A binder at this site has to cover exposed hydrophobic side chains on a β-sheet while accommodating the charged residues around them and a nearby tail rich in arginine and proline. The target was a carboxypeptidase regulatory-like domain-containing protein from Natrialbaceae, possibly a single domain of it, and the binder was an 83-residue miniprotein.

Target sequence: MRVERPLVLELSRHEVPVGRPIAVRVRDSGNRPIEGAVIEAGSKRERTDARGRCEITFHSPGFWKLVARKSSTERVSYEPAVSLVRAMPRSSTGRRPRRSGPPRL

Starting binder: SSPKRDYYVSLRKNSDGTYDAYAQEEKTGEAFYAIAVYDKEKDGFLLIDEDGNRWFFRISDITELFYKSKNFIIIKAKIQKLN

Structure prediction before any mutation:
Amino acid sequence: MRVERPLVLELSRHEVPVGRPIAVRVRDSGNRPIEGAVIEAGSKRERTDARGRCEITFHSPGFWKLVARKSSTERVSYEPAVSLVRAMPRSSTGRRPRRSGPPRL
Amino acid sequence: SSPKRDYYVSLRKNSDGTYDAYAQEEKTGEAFYAIAVYDKEKDGFLLIDEDGNRWFFRISDITELFYKSKNFIIIKAKIQKLN
């Protein structure tokens, strides 16, 4: 029988310009860092280091769903964690116009 | 009235109590910017997009909460376009 443990997915920010990275941290419910967790966001995959951290950069505007997963062991099954970040267009002409069309993913 | 559809929504509160909103439909990726106003009687948000279209969702229509701070919220909600 495996013990189920939730992951905690933390982002440095939830709104970021395209091309600028965000810091990601994965912990367990006991606030211990989770090494080797995989963060999936669209086609991107990043793995957390020994401190439970990685960085992710988006190159297209829109909402990006982040899913953190950790491979189960014989004794522990990890529940995935989900978060969302908005990638904003870069300000090549100043602020993005309010009448602009939908961002692409 | 139109059917409700699933959107990801960010709401950023302005100093006047309105919100700058950005909504993107989950299924199609179509998106719009809007000014959102909280309606206390309906317990929901009225969104007025850049073309003047009106959209609405109740707090009870929120299906996921992704982030919440004092002035910034990211959710998934079922939103109805009004005629």

All structures and effects described here came from computation, with no experimental measurement. Each design made replacements in the working design, the best binder up to that point.

## Design 1: Positions 34 and 50

Ala34→Gln in strand 3 and Glu50→Tyr in a loop were together predicted to diminish binding. Neither this variant nor the starting binder could be placed reliably on the target, so contacts offered no explanation.

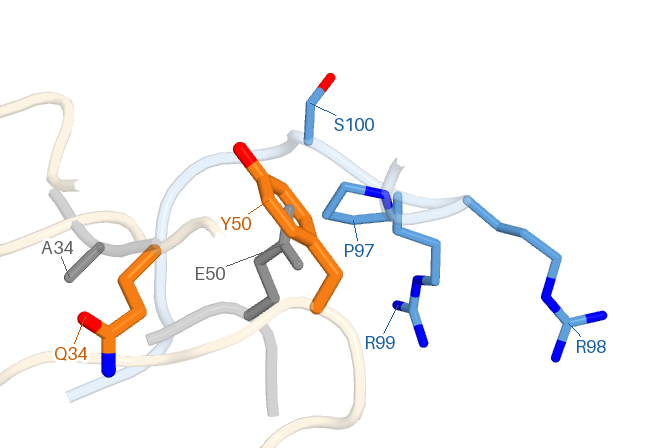
Ala34→Gln and Glu50→Tyr near target Pro97, Arg98 and Arg99, with old side chains gray, new ones orange and target residues blue. Throughout, dashed lines are the polar contacts of just the one model drawn; the text follows the consensus of the predictions, so the two can differ.

## Design 2: Position 30

Glu30→Met in strand 3 left predicted binding about unchanged. Exchanging a carboxylate for a flexible nonpolar chain did not settle how the binder docked, and the starting sequence remained the working design.

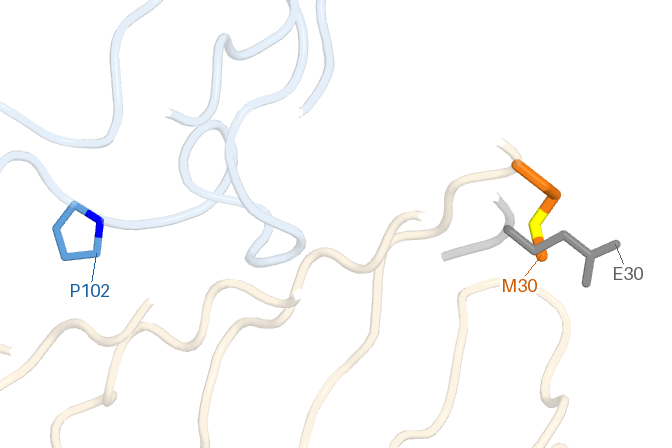
Glu30→Met with target Pro102.

## Design 3: Positions 8 and 50

Tyr8→Glu in strand 1, paired with the loop replacement Glu50→Ala, was computed to be unfavorable. The pair removed an aromatic ring and relocated a negative charge, but with the binding mode still uncertain, the cause could not be traced.

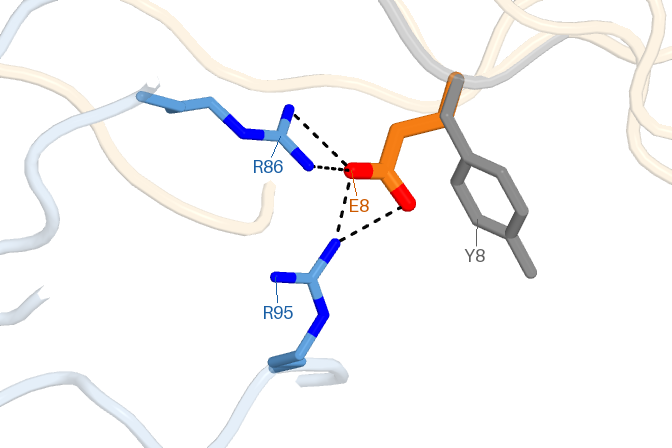
Tyr8→Glu with target Arg86 and Arg95, the old binder superimposed on the new pose.

## Design 4: Positions 24 and 30

With Gln24→Arg in strand 2 and Glu30→Asp in strand 3, the binder was predicted to bind more weakly. One replacement added a positive charge and the other shortened an acid. Again there was no dependable complex to interpret, and neither was kept.

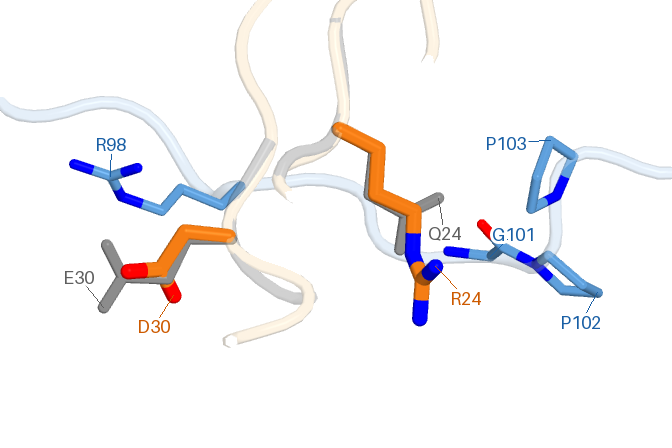
Gln24→Arg and Glu30→Asp with target Arg98, Pro102 and Pro103, the old binder superimposed on the new pose.

## Design 5: Positions 64, 66 and 74

Glu64→Met and Phe66→Trp in strand 6, with Ile74→Met in strand 7, were predicted to boost binding. A well-defined complex now emerged. Binder Trp66 lay against target Val82, Ser83 and Leu84, while Met74 nestled among target His14, Phe63, Leu84, Val85 and Arg86. Met64 made no consistent contact.

Flexible methionine may have fitted this largely nonpolar patch better than β-branched isoleucine, although no replacement was tested alone. All three entered the working design.

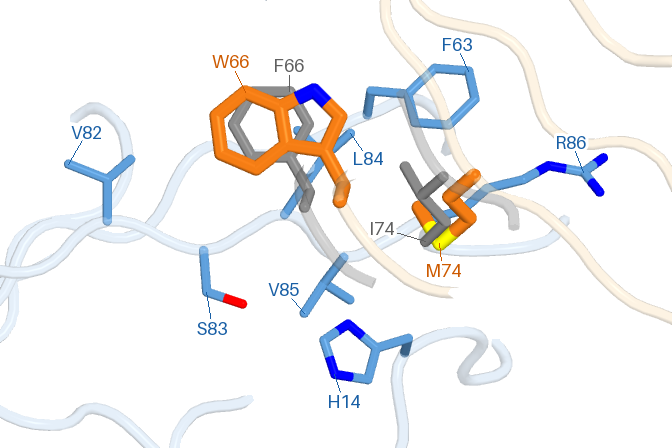
Ile74→Met and Phe66→Trp with target His14, Phe63 and Val82 through Arg86.

## Design 6: Positions 26 and 33

Glu26→Asp in a loop and Tyr33→Arg in strand 3 were computed to be roughly neutral and were not retained. Binder Tyr33 had hydrogen-bonded to target Arg86 and rested against Arg96, whereas arginine only grazed target Pro97. Target Lys65 lost both a light touch from Glu26 and a hydrogen bond from binder Tyr8. These polar contacts apparently contributed little, perhaps because water could substitute for them.

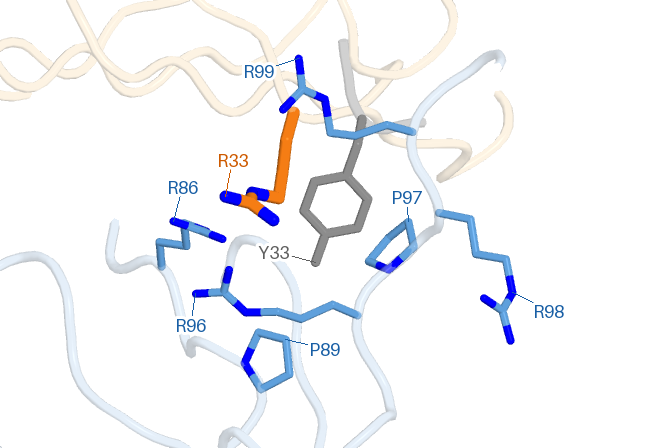
Tyr33→Arg with target Arg86, Arg96 and Pro97.

## Design 7: Positions 31 and 66

Ala31→Tyr in strand 3 and Trp66→Leu in strand 6 were predicted to diminish binding greatly. Ala31 had made no lasting contact, while Trp66 had covered target Val82 through Leu84, and the variant no longer docked in a defined way. Leucine may have lacked the broad face needed there, or the bulky tyrosine may have interfered. Both were discarded.

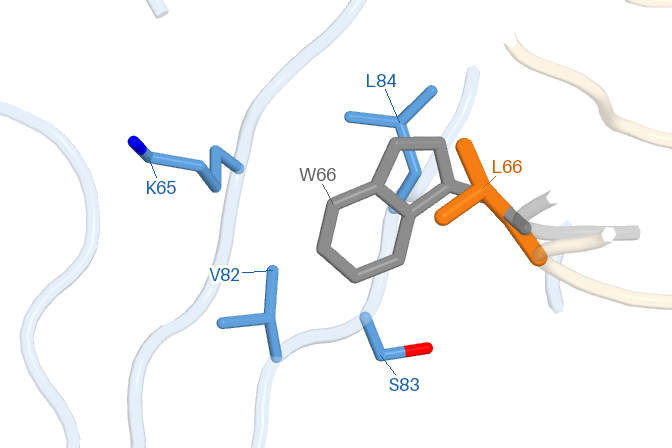
Trp66→Leu with target Lys65, Val82, Ser83 and Leu84.

## Design 8: Positions 12 and 33

A binder carrying Arg12→Lys in strand 1 and Tyr33→Ile in strand 3 was predicted to bind more weakly. Arg12 had formed a salt bridge with target Glu15, and Tyr33 had engaged target Arg86 and Arg96; afterward, the placement was uncertain. Since design 6 had tolerated losing Tyr33, the likelier causes were the loss of arginine's forked guanidinium group or a poor fit of isoleucine itself. The working design stood.

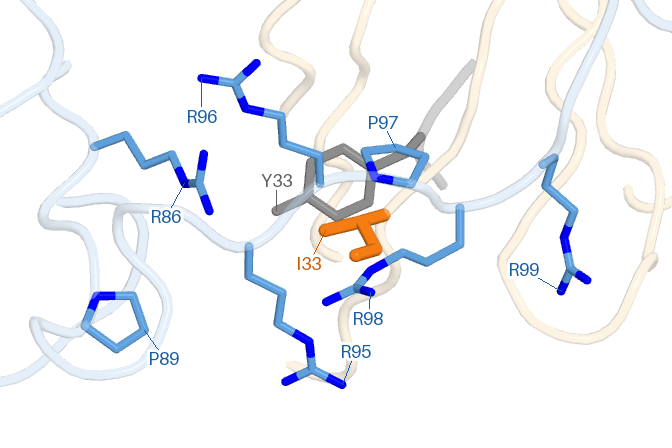
Tyr33→Ile with target Arg86, Pro89 and Arg95 through Arg99.

## Design 9: Position 22

Tyr22→Trp in strand 2 made little difference to predicted binding and was not adopted. The larger ring met the same target residues, Phe63 and Arg86. The binder shifted, however, and its Tyr8 and Tyr33 lost their respective hydrogen bonds to target Lys65 and Arg86.

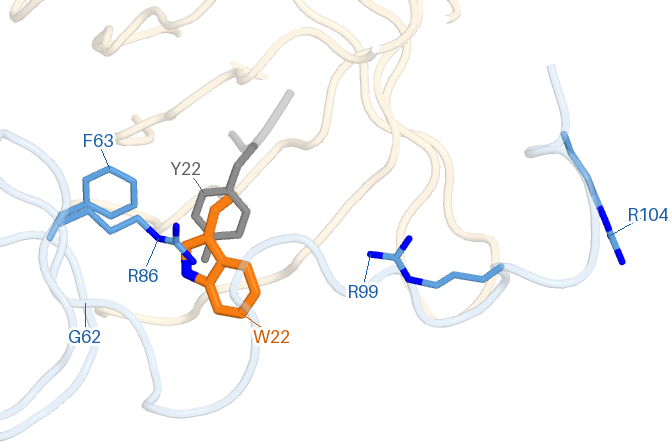
Tyr22→Trp with target Gly62, Phe63 and Arg86.

## Design 10: Position 66

Trp66→Phe, a return to the starting residue in strand 6, was predicted to boost binding greatly. Phenylalanine covered target Val82, Ser83 and Leu84 just as tryptophan had, and binder Tyr8 lost its hydrogen bond to target Lys65. The contacts alone did not explain the gain, though the smaller ring may have sat more comfortably on the strand.

This became the working design. It differed from the start only by Met64 and Met74, so that pair accounted for the progress so far.

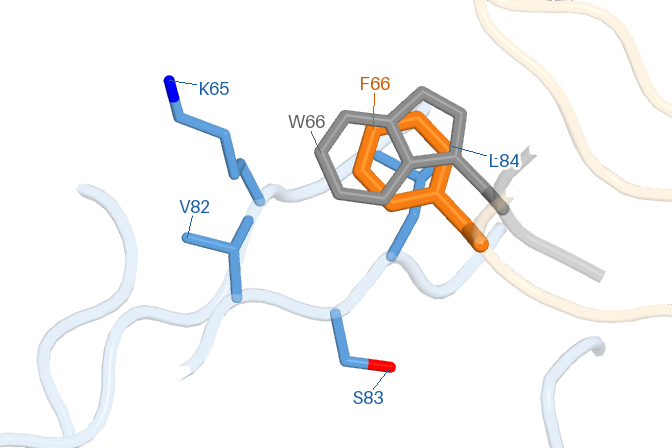
Trp66→Phe with target Lys65, Val82, Ser83 and Leu84.

## Design 11: Positions 21 and 22

With Ala21→Val and Tyr22→Trp in strand 2, the binder was predicted to bind more tightly, and both were carried forward. In a shifted pose, Trp22 kept tyrosine's target partners, Phe63 and Arg86, and also reached Arg95, Arg96 and Pro97 in the tail. Binder Tyr33 gave up its hydrogen bond to Arg86.

An indole offers a broad surface for arginine and proline to stack against. Yet the same replacement had been neutral in design 9, so any benefit probably depended on Phe66 or on Val21, which itself made no regular target contact.

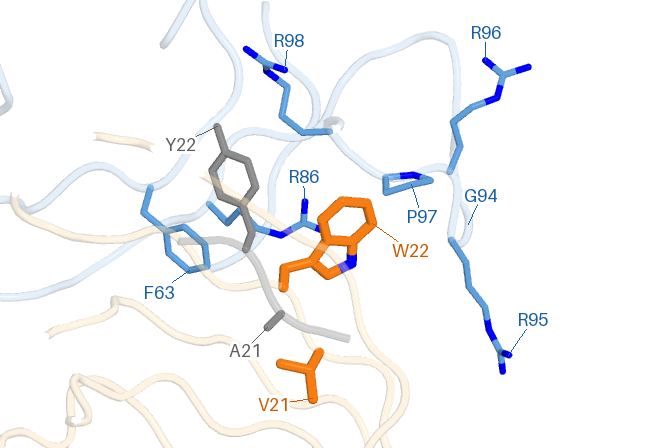
Ala21→Val and Tyr22→Trp with target Phe63, Arg86, Arg95, Arg96 and Pro97.

## Design 12: Positions 22, 66 and 81

Trp22→Glu, Phe66→Ile and Lys81→Glu, in strands 2, 6 and 7, were computed to be highly unfavorable and were dropped. No reliable complex remained. Lys81 had not engaged the target, so the likeliest cause was removing two rings at once, one from target Phe63, Arg86 and the tail, the other from target Val82 through Leu84.

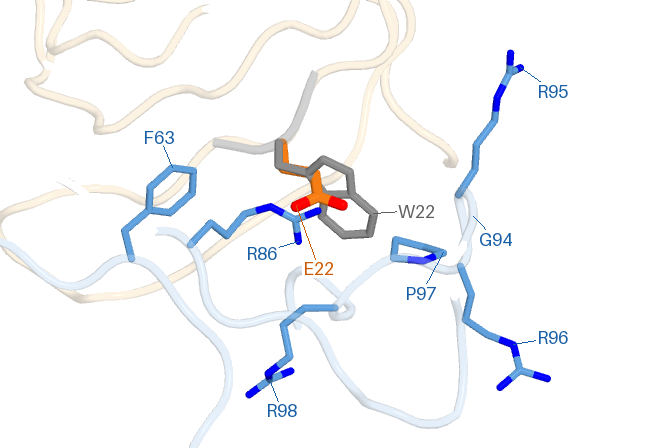
Trp22→Glu with target Phe63, Arg86 and Gly94 through Arg98, the variant superimposed on the earlier pose.

## Design 13: Positions 14, 22 and 31

Asn14→Gln, Trp22→Gln and Ala31→Thr, in strands 1, 2 and 3, were predicted to diminish binding. Gln22 still met target Phe63 and Arg86 but no longer reached the tail. Target Arg99 lost a glancing contact with Ala31 while gaining several binder partners: packing from Gln14, salt bridges from Asp16 and Asp20, and a hydrogen bond from Thr18. These seemingly could not make up for the lost aromatic packing, and the variant was set aside.

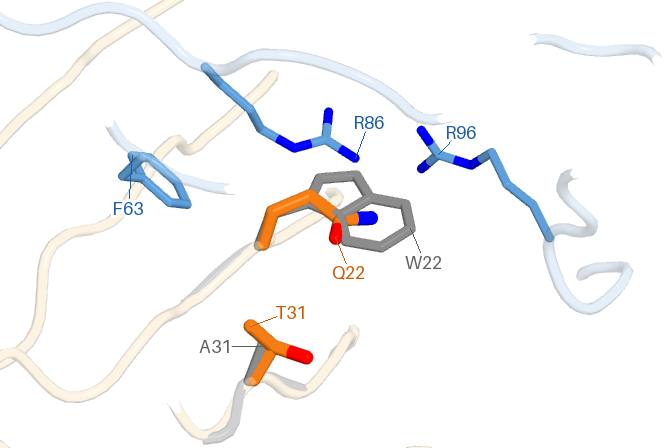
Trp22→Gln and Ala31→Thr with target Phe63, Arg86 and Arg96, the old binder superimposed on the new pose.

## Design 14: Position 50

With the loop replacement Glu50→Phe, the binder was predicted to bind far more weakly. Glutamate had only brushed target Pro97, whereas phenylalanine pressed against Pro97, Gly101 and Pro102, and binder Trp22 lost contact with target Arg96. The new ring may have drawn the tail out of place, or the acid may have helped attract this arginine-rich segment from a distance. Designs 1 and 3 were consistent with the latter idea, though each included another replacement. Glu50 stayed.

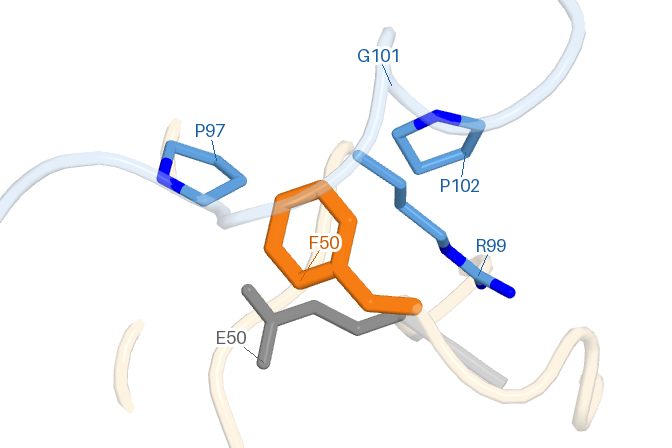
Glu50→Phe with target Pro97, Arg99, Gly101 and Pro102, the old binder superimposed on the new pose.

## Design 15: Positions 48 and 72

Ile48→Thr in strand 4 and Phe72→His in strand 7 were computed to be favorable and joined the working design. Position 48 had no persistent target contact with either residue. His72 lay against target Glu15, as phenylalanine had. A polar ring is plausibly a better neighbor for a carboxylate, but its effect could not be separated from that of Thr48.

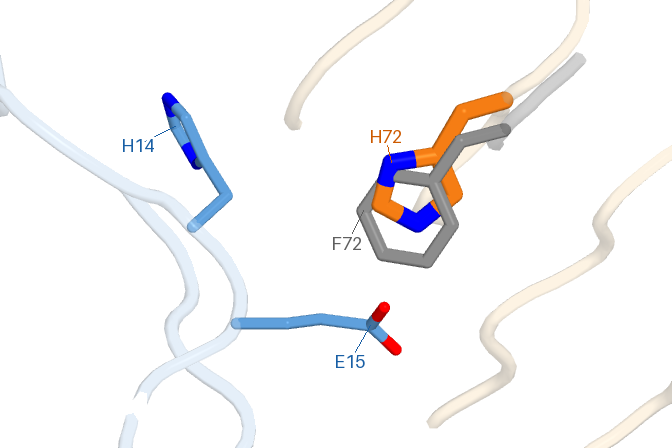
Phe72→His with target His14 and Glu15.

## Design 16: Positions 53 and 72

Asn53→Ile in strand 5 and His72→Arg in strand 7 were predicted to diminish binding. Arg72 kept the packing against target Glu15 and added a salt bridge as the pose shifted, while position 53 remained without a stable contact. This did not explain the loss. Binder Arg12 may already have satisfied Glu15, or isoleucine may have disturbed the binder itself.

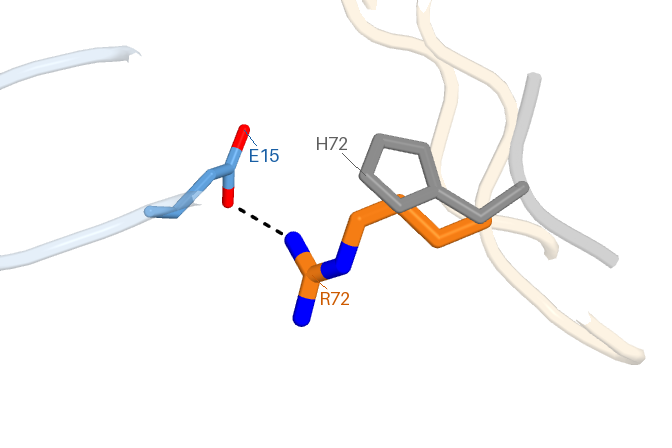
His72→Arg with target Glu15.

## The resulting binder

Design 15 was the best overall and was predicted to bind far more tightly than the start. It carried Ala21→Val, Tyr22→Trp, Ile48→Thr, Glu64→Met, Phe72→His and Ile74→Met.

Final binder: SSPKRDYYVSLRKNSDGTYDVWAQEEKTGEAFYAIAVYDKEKDGFLLTDEDGNRWFFRISDITMLFYKSKNHIMIKAKIQKLN

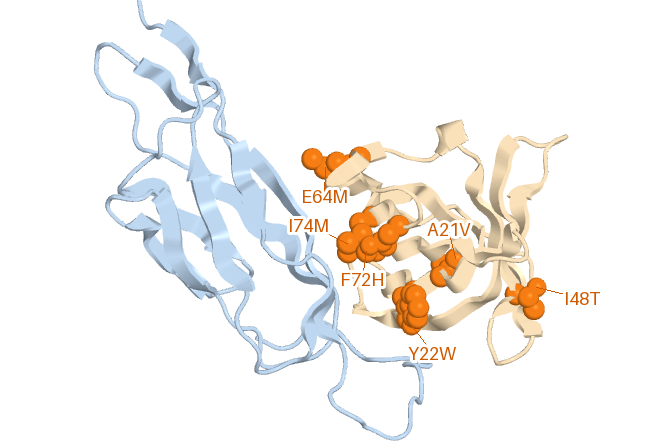
The final complex, with the target pale blue, the binder pale orange and side chains that differ from the start as orange spheres.

The predictions favored aromatic and flexible nonpolar side chains over target Phe63 and the strand from Val82 to Arg86. On the binder, these were Tyr8, the Met64 and Met74 pair, phenylalanine in preference to tryptophan at 66, and Trp22, which reached the tail when accompanied by Val21 and Phe66. Binder Gln24 hydrogen-bonded to the backbone of target Phe63, while Tyr33 and Tyr67 leaned on target Arg96 and His14, respectively.

Around target Glu15, the favored binder residues were polar: Ser10 for a hydrogen bond, Arg12 for a salt bridge and His72 for packing. The predictions also favored keeping the acid at binder position 50. They disfavored variants that gave up the rings at 22 or 66, and new salt bridges alone were no assurance of tighter predicted binding.